The target is a RinA family phage transcriptional activator from Trichococcus.

Target sequence: MKNYTRDYLKGVLREYPSLEKEIHKRRESILNPDSMRVDENTGGIRGSEVGRPTEAVAVKIMDDEGINNLLMHKNAIEITLSQFNKDVQNVVKLRYFEQLCQADVSEQLGLTVAAIRVSENAFLNRLARKLKLMG

Starting nanobody binder, numbered sequentially along its chain: EVQLVESGGGLVQAGGSLGLSCSASGLNVLVSESGWYRQAPGKQREFVARISRVDTTKYADTVKGRFTISRDNAKNTVYLQMNSLKPEDTAVYYCSSRTLSGLEYWGQGTLVTVSS

Folding the sequences together gives this model.
């Protein structure tokens, strides 16, 4: 794997903790647009839709390309995590989600720094394949 | 939408055992910190047990050695095994999960009654 691909994937992992917040923020923007003159109509045609504005909004959320891209990255990381044993999972969580240095992770997990590097490389290689298959 | 749903509460005799489950949807317990809290009638909610994202556990002194928190990431579920139950363990038990972004979610609670 090329160094710039590795650096890119490390960046993706470091941003993982913010993906949930960004998805939530994007959904809130759709639910509550900044326009204060937003029509109070249901967006529906018939009176039976008056009590169901969430259905039309739910479809808009499901179709949002920005949300779908964030979900794709979030899901790829989580699926890749589930494919590894607990030691690799905990290395990734501490190294990238909590951004601890390898020495601190070594102390916390009782693993050598060499074992941590092997775990990180194995995960990054699998994540690279998962993202290529998804994109 | 995130939901935490507790189950397994009920009536049990002192000295008995009971297992609680917390089933999650809309969040992934694999990457969350989860815990159990309880509230007895007329008392404030108190900490019972917590499991970190890397499976480090912590317990209240009053339950240490009797209660065990665990999680099953494949089932997206957090458990509380309660052994050697005492009448003072009677309470509504709440599941809690905190995501990496810091958002904290709570279940509706499940009642545990320990009779003498």
């Amino acid at each position: 794997m090329k160094n710039y691909t590795r650096d890119y994937l490390k960046g993706v992992l470091r941003e993982y903790p913010s993906l949930e917040k960004e998805i939530h923020k994007r959904r809130e923007s759709i639910l509550n647009p900044d326009s204060m003159r937003v029509d109070e109509n249901t967006g529906g045609i018939r009176g039976s839709e008056v009590g169901r504005p969430t259905e039309a909004v739910a479809v808009k959320i499901m179709d949002d390309e920005g949300i779908n891209n964030l979900l794709m990255h979030k899901n790829a990381i989580e699926i890749t995590l589930s494919q590894f044993n607990k030691d690799v999972q905990n290395v990734v969580k501490l190294r990238y989600f909590e951004q601890l240095c390898q020495a601190d992770v070594s102390e916390q997990l009782g693993l050598t720094v060499a074992a941590i590097r092997v775990s990180e490389n194995a995960f990054l290689n699998r994540l690279a394949r998962k993202l290529k298959l998804m994109g | 939408e995130v939901q935490l749903v507790e189950s397994g509460g009920g009536l049990v005799q002192a000295g008995g055992s009971l297992g609680l489950s917390c089933s999650a949807s809309g969040l992934n317990v694999l990457v969350s910190e989860s815990g159990w809290y309880r509230q007895a009638p007329g008392k404030q909610r108190e900490f019972v047990a917590r499991i970190s994202r890397v499976d480090t556990t912590k317990y209240a002194d009053t339950v240490k050695g009797r209660f065990t928190i665990s999680r099953d990431n494949a089932k997206n579920t957090v458990y509380l095994q309660m052994n050697s139950l005492k009448p003072e363990d009677t309470a509504v038990y709440y599941c809690s999960s905190r995501t990496l972004s810091g958002l904290e979610y709570w279940g509706q609670g499940t009642l545990v009654t320990v009779s003498s």

All structures and outcomes here come from prediction, and none has been measured.

What do L100K and Y105D, both in the binder's CDR3 loop, do to the starting design? They are predicted to be strongly deleterious, so that design stays as the template. Binder L100 rests against target Y16, P17 and F97, while binder Y105 only grazes target E20. The variant cannot be placed reliably. A charge in that nonpolar patch may be costly, but neither change is tested alone.

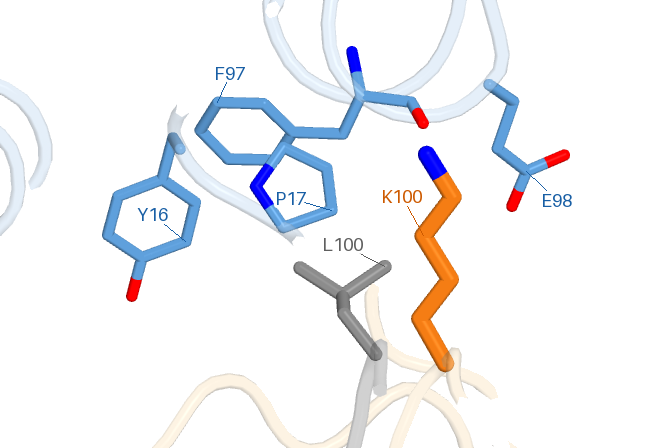
L100K overlaid on the template's pose near target Y16, P17 and F97, with the old side chain gray, the new one orange and target residues blue. Throughout, dashed lines are the polar contacts of just the one model drawn; the text goes by what most predictions agree on, which may be fewer bonds.

How does the binder fare with V31T in CDR1 and T99R in CDR3? It scores far below the template, and both changes are dropped. Binder T31 keeps valine's contact with target Y16 and adds a hydrogen bond. Binder R99 replaces threonine's hydrogen bond to target E20 with a salt bridge, but lies near target K74. Repulsion between these positive charges could outweigh the new bonds.

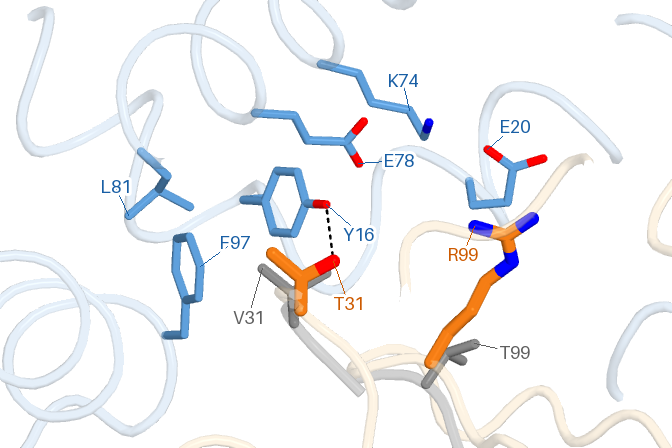
V31T and T99R with target Y16, E20, K74 and E78.

What follows from V54I in CDR2 together with L100T? The pair is predicted to strengthen binding, and this variant becomes the template. Binder I54 meets target N90, K93 and L94, as valine did. Binder T100 keeps target Y16 and P17 but loses F97, while binder S101 and L103 gain contacts with target K21. Isoleucine may fill its site better, or the smaller threonine may let CDR3 settle closer.

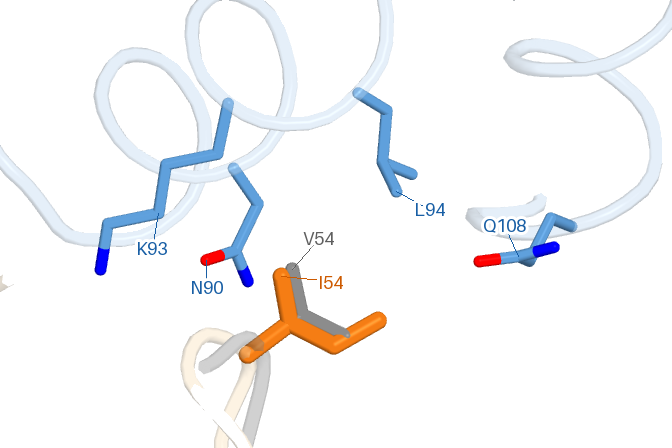
V54I beside target N90, K93 and L94.

What is the effect of V31A with S101D? It is computed to be highly unfavorable, and the template stands. Binder V31 lies against target Y16, and binder S101 hydrogen bonds with target P17, E20 and K21. No dependable arrangement emerges for the variant. Alanine offers less surface, and aspartate would bring a negative charge near target E20, so either could contribute.

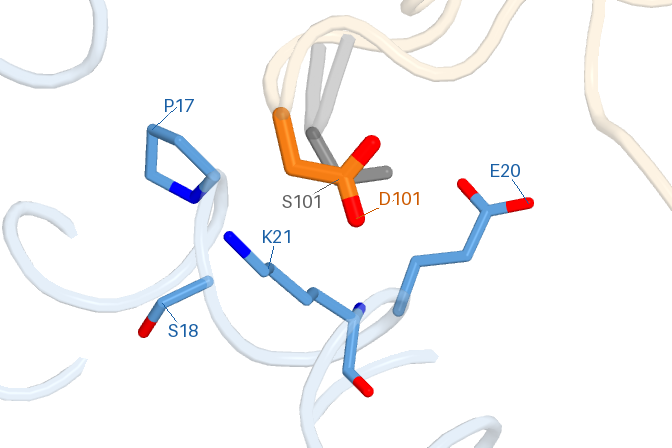
S101D among target P17, S18, E20 and K21.

How do S101G and L103W, both in CDR3, compare with the template? Together they are predicted to be about neutral, and neither is kept. Binder G101 gives up serine's hydrogen bonds and only brushes the target. Binder W103 retains leucine's contacts with target E20 and K21 and extends to H24. A gain at one position may offset a loss at the other.

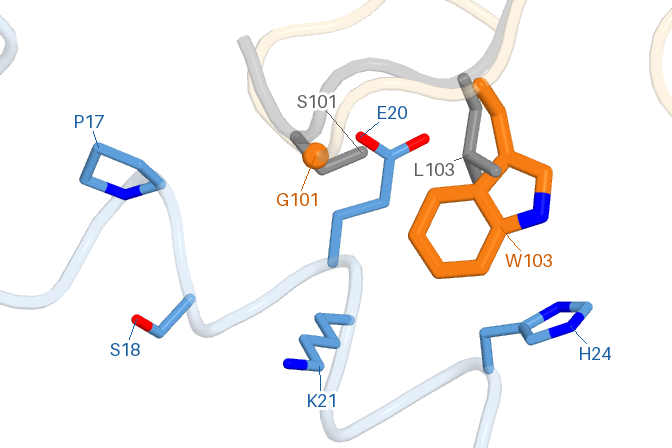
S101G and L103W with target P17, E20, K21 and H24.

What happens with N28K in CDR1 and I54R? The result is a much poorer predicted binder and is set aside. In the template, binder N28 hydrogen bonds to target E78, and binder I54 sits against target N90, K93 and L94. The variant's placement is uncertain. Although lysine might seem suited to target E78, arginine would put a positive charge beside target K93, a plausible penalty.

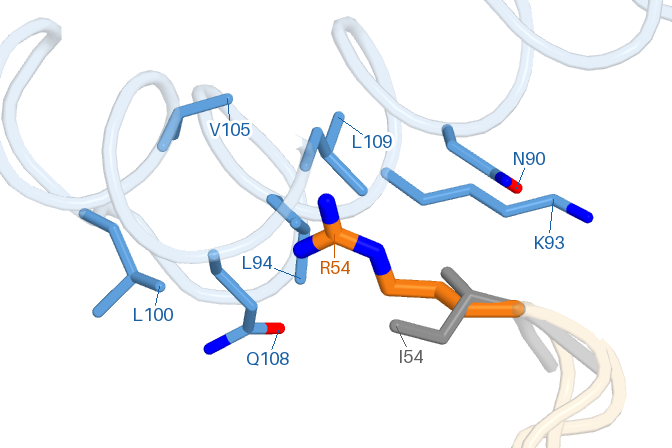
I54R overlaid on the template's pose near target N90, K93 and L94.

What comes of changing two CDR2 neighbors, with I54N and D55G? Binding is predicted to weaken greatly, so the template is retained. The changes remove the nonpolar side chain of binder I54 and the charge that binder D55 uses for a salt bridge with target K86. Either loss could matter, but there is no trustworthy model of the new contacts.

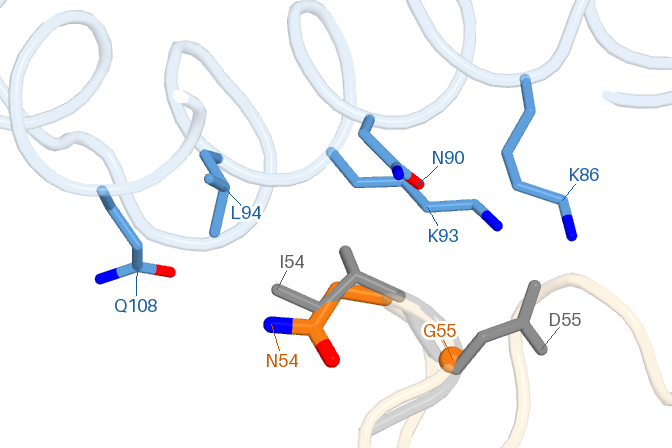
I54N and D55G overlaid on the template's pose near target K86, N90, K93 and L94.

Where does a binder carrying I54T and S101R land? It scores well below the template and is discarded. Binder T54 touches target N90 and L94 but loses isoleucine's contact with K93. Binder R101 keeps a backbone hydrogen bond to target K21 but lacks serine's bonds to P17 and E20. Binder T99 also stops resting against target E20, suggesting that the long arginine unsettles the loop.

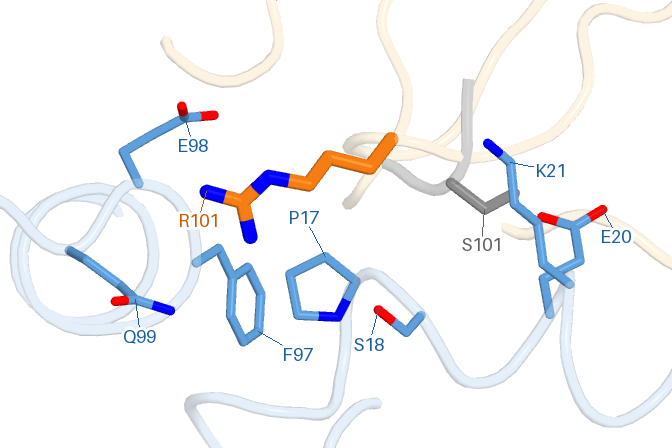
S101R with target P17, S18, E20 and K21.

What do L30F in CDR1 and D55G do together? They are computed to be very unfavorable, and neither is adopted. Binder L30 nestles against target L81 and S82, and its backbone hydrogen bonds to target K93. The variant finds no convincing position on the target. Phenylalanine may be too bulky here, although the glycine, which again rules out a salt bridge with target K86, could also explain the result.

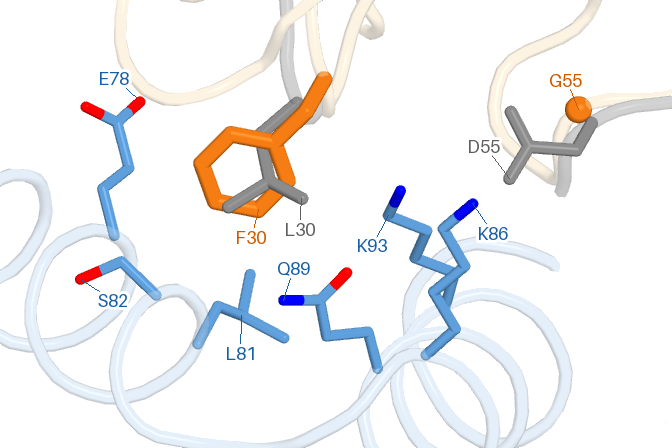
L30F and D55G with target L81, S82, K86 and K93.

How does D55Q fare alongside L103W? This pair is predicted to be severely deleterious, leaving the template unchanged. Binder Q55 touches target K86 without a salt bridge. Binder W103 meets target H24 in place of E20 and K21, and binder S101 loses backbone bonds to target P17 and K21. Since tryptophan was tolerated alongside S101G, the missing charge is a reasonable suspect, though the altered CDR3 contacts may also count.

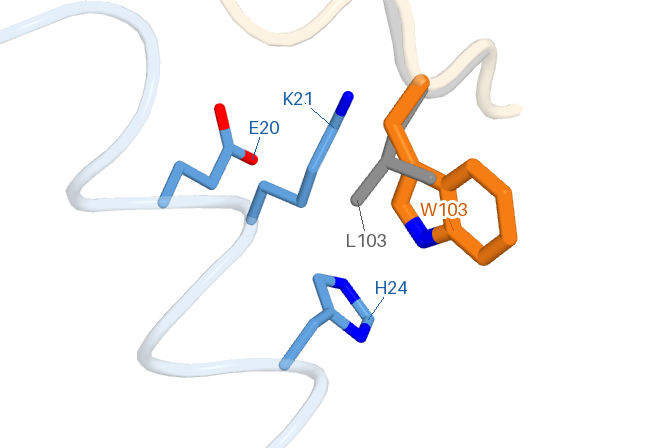
L103W beside target E20, K21 and H24.

What about R53I in CDR2 with L103F? The combination is predicted to be beneficial, and both changes enter the template. Binder I53 preserves the backbone hydrogen bond to target K93 and now also leans on that lysine, without arginine's like charge. Binder F103 adds target H24 to leucine's contacts with E20 and K21. Elsewhere, binder V31 gains target E78, and the hydrogen bonds of binder S101 rearrange. Better packing at either changed position could explain the gain.

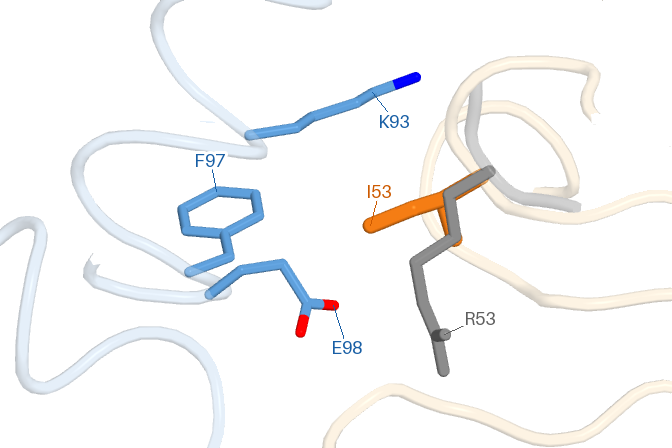
R53I beside target K93, F97 and E98.

What results from two tyrosines, I54Y and F103Y? The variant is a poorer predicted binder and is not carried forward. Binder Y54 keeps target K93 and L94 and gains a hydrogen bond to E98, but leaves N90. Binder Y103 touches the same target residues as phenylalanine. The ring may fit position 54 less well, or the hydroxyl at 103 may shed water without finding a partner.

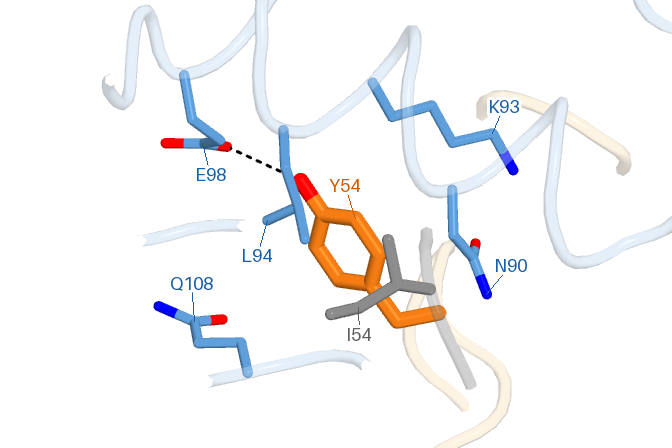
I54Y with target N90, K93, L94 and E98.

How does the design respond to S101M and F103K? These changes are predicted to weaken binding, and both are dropped. Binder M101 lies along target E20, K21 and H24 but makes none of serine's hydrogen bonds. Binder K103 has no lasting contact where phenylalanine covered those same residues, and binder Y105 loses a hydrogen bond to target E20. Methionine's packing apparently cannot make up for these losses.

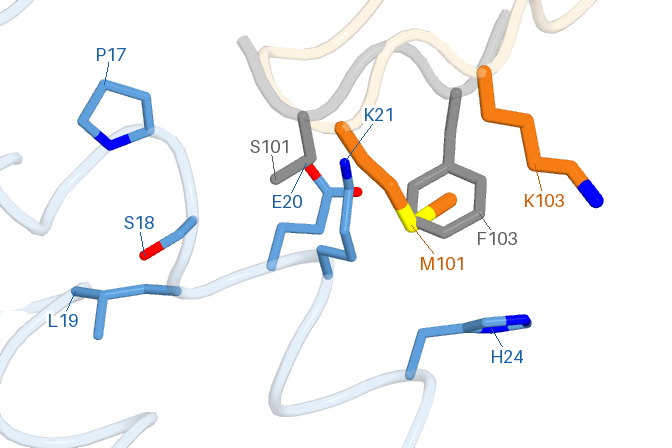
S101M and F103K with target P17, E20, K21 and H24.

What is the outcome of V29I in CDR1 with I53Y? It is computed to be favorable, and the variant becomes the template. Binder Y53 keeps the contacts with target K93, reaches F97 and E98, and hydrogen bonds to E98. Meanwhile, binder I54 loses target L94, and binder T100 loses target Y16. Neither residue at binder position 29 touches the target consistently, so tyrosine is the likelier contributor, though I29 could help shape its loop.

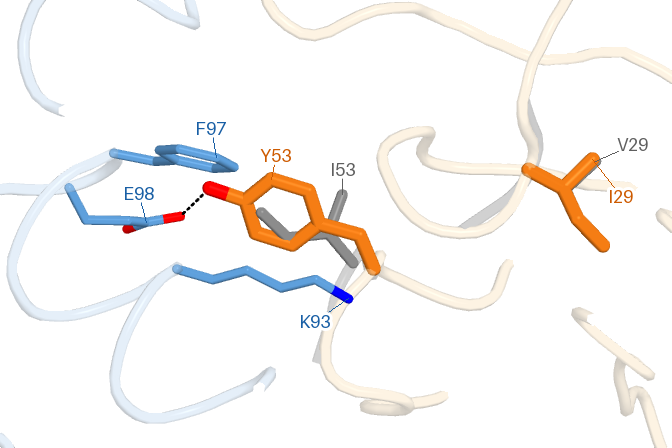
I53Y and V29I with target K93, F97 and E98.

What do T99R and S101H bring to CDR3? The variant scores far below the template, which is kept. Binder R99 trades threonine's hydrogen bond to target E20 for salt bridges with E20 and E78 and a hydrogen bond to Y16, but again approaches target K74. Binder H101 loses most of serine's hydrogen bonding, and binder Y53 loses target F97. Repulsion or crowding may cost more than the salt bridges return.

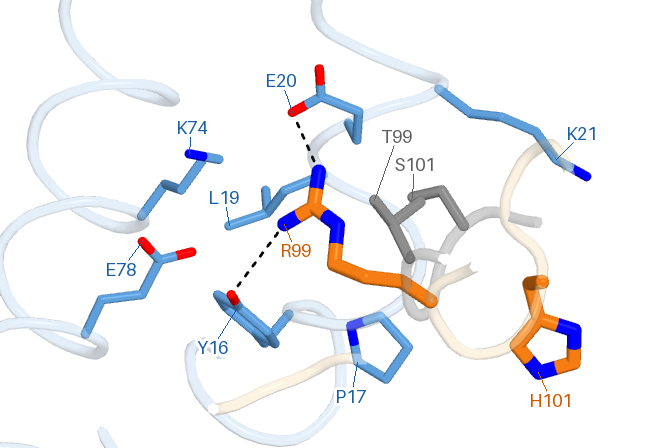
S101H and T99R with target Y16, P17, E20, K21, K74 and E78.

The best design overall carries V29I, R53Y, V54I, L100T and L103F. It is a far better predicted binder than the start, with a confidently modelled interface.

Its sequence: EVQLVESGGGLVQAGGSLGLSCSASGLNILVSESGWYRQAPGKQREFVARISYIDTTKYADTVKGRFTISRDNAKNTVYLQMNSLKPEDTAVYYCSSRTTSGFEYWGQGTLVTVSS

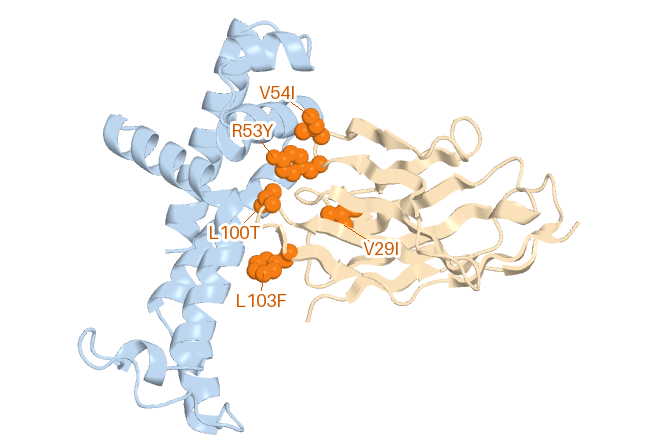
The final complex, with the target pale blue, the binder pale orange and side chains that differ from the start as orange spheres.

The predictions favor an interface shared among all three binder loops. In CDR1, they retain polar N28 at target E78, aliphatic L30 at target L81 and S82, and V31 at target Y16. In CDR2, they favor tyrosine at 53 across target K93, F97 and E98, a branched nonpolar residue at 54, and aspartate at 55 facing target K86. In CDR3, they favor small hydroxyl side chains at 99 through 101 along target P17, E20 and K21, and phenylalanine at 103 reaching target H24.

They argue against positive charges at binder positions 54, 99, 100 and 103, charged or bulky residues at 101, and removing the negative charge at 55. Because every change came with a partner, these preferences remain inferences. An added hydrogen bond or salt bridge is not enough by itself: the favored designs extend close packing while keeping the middle of CDR3 small and uncharged.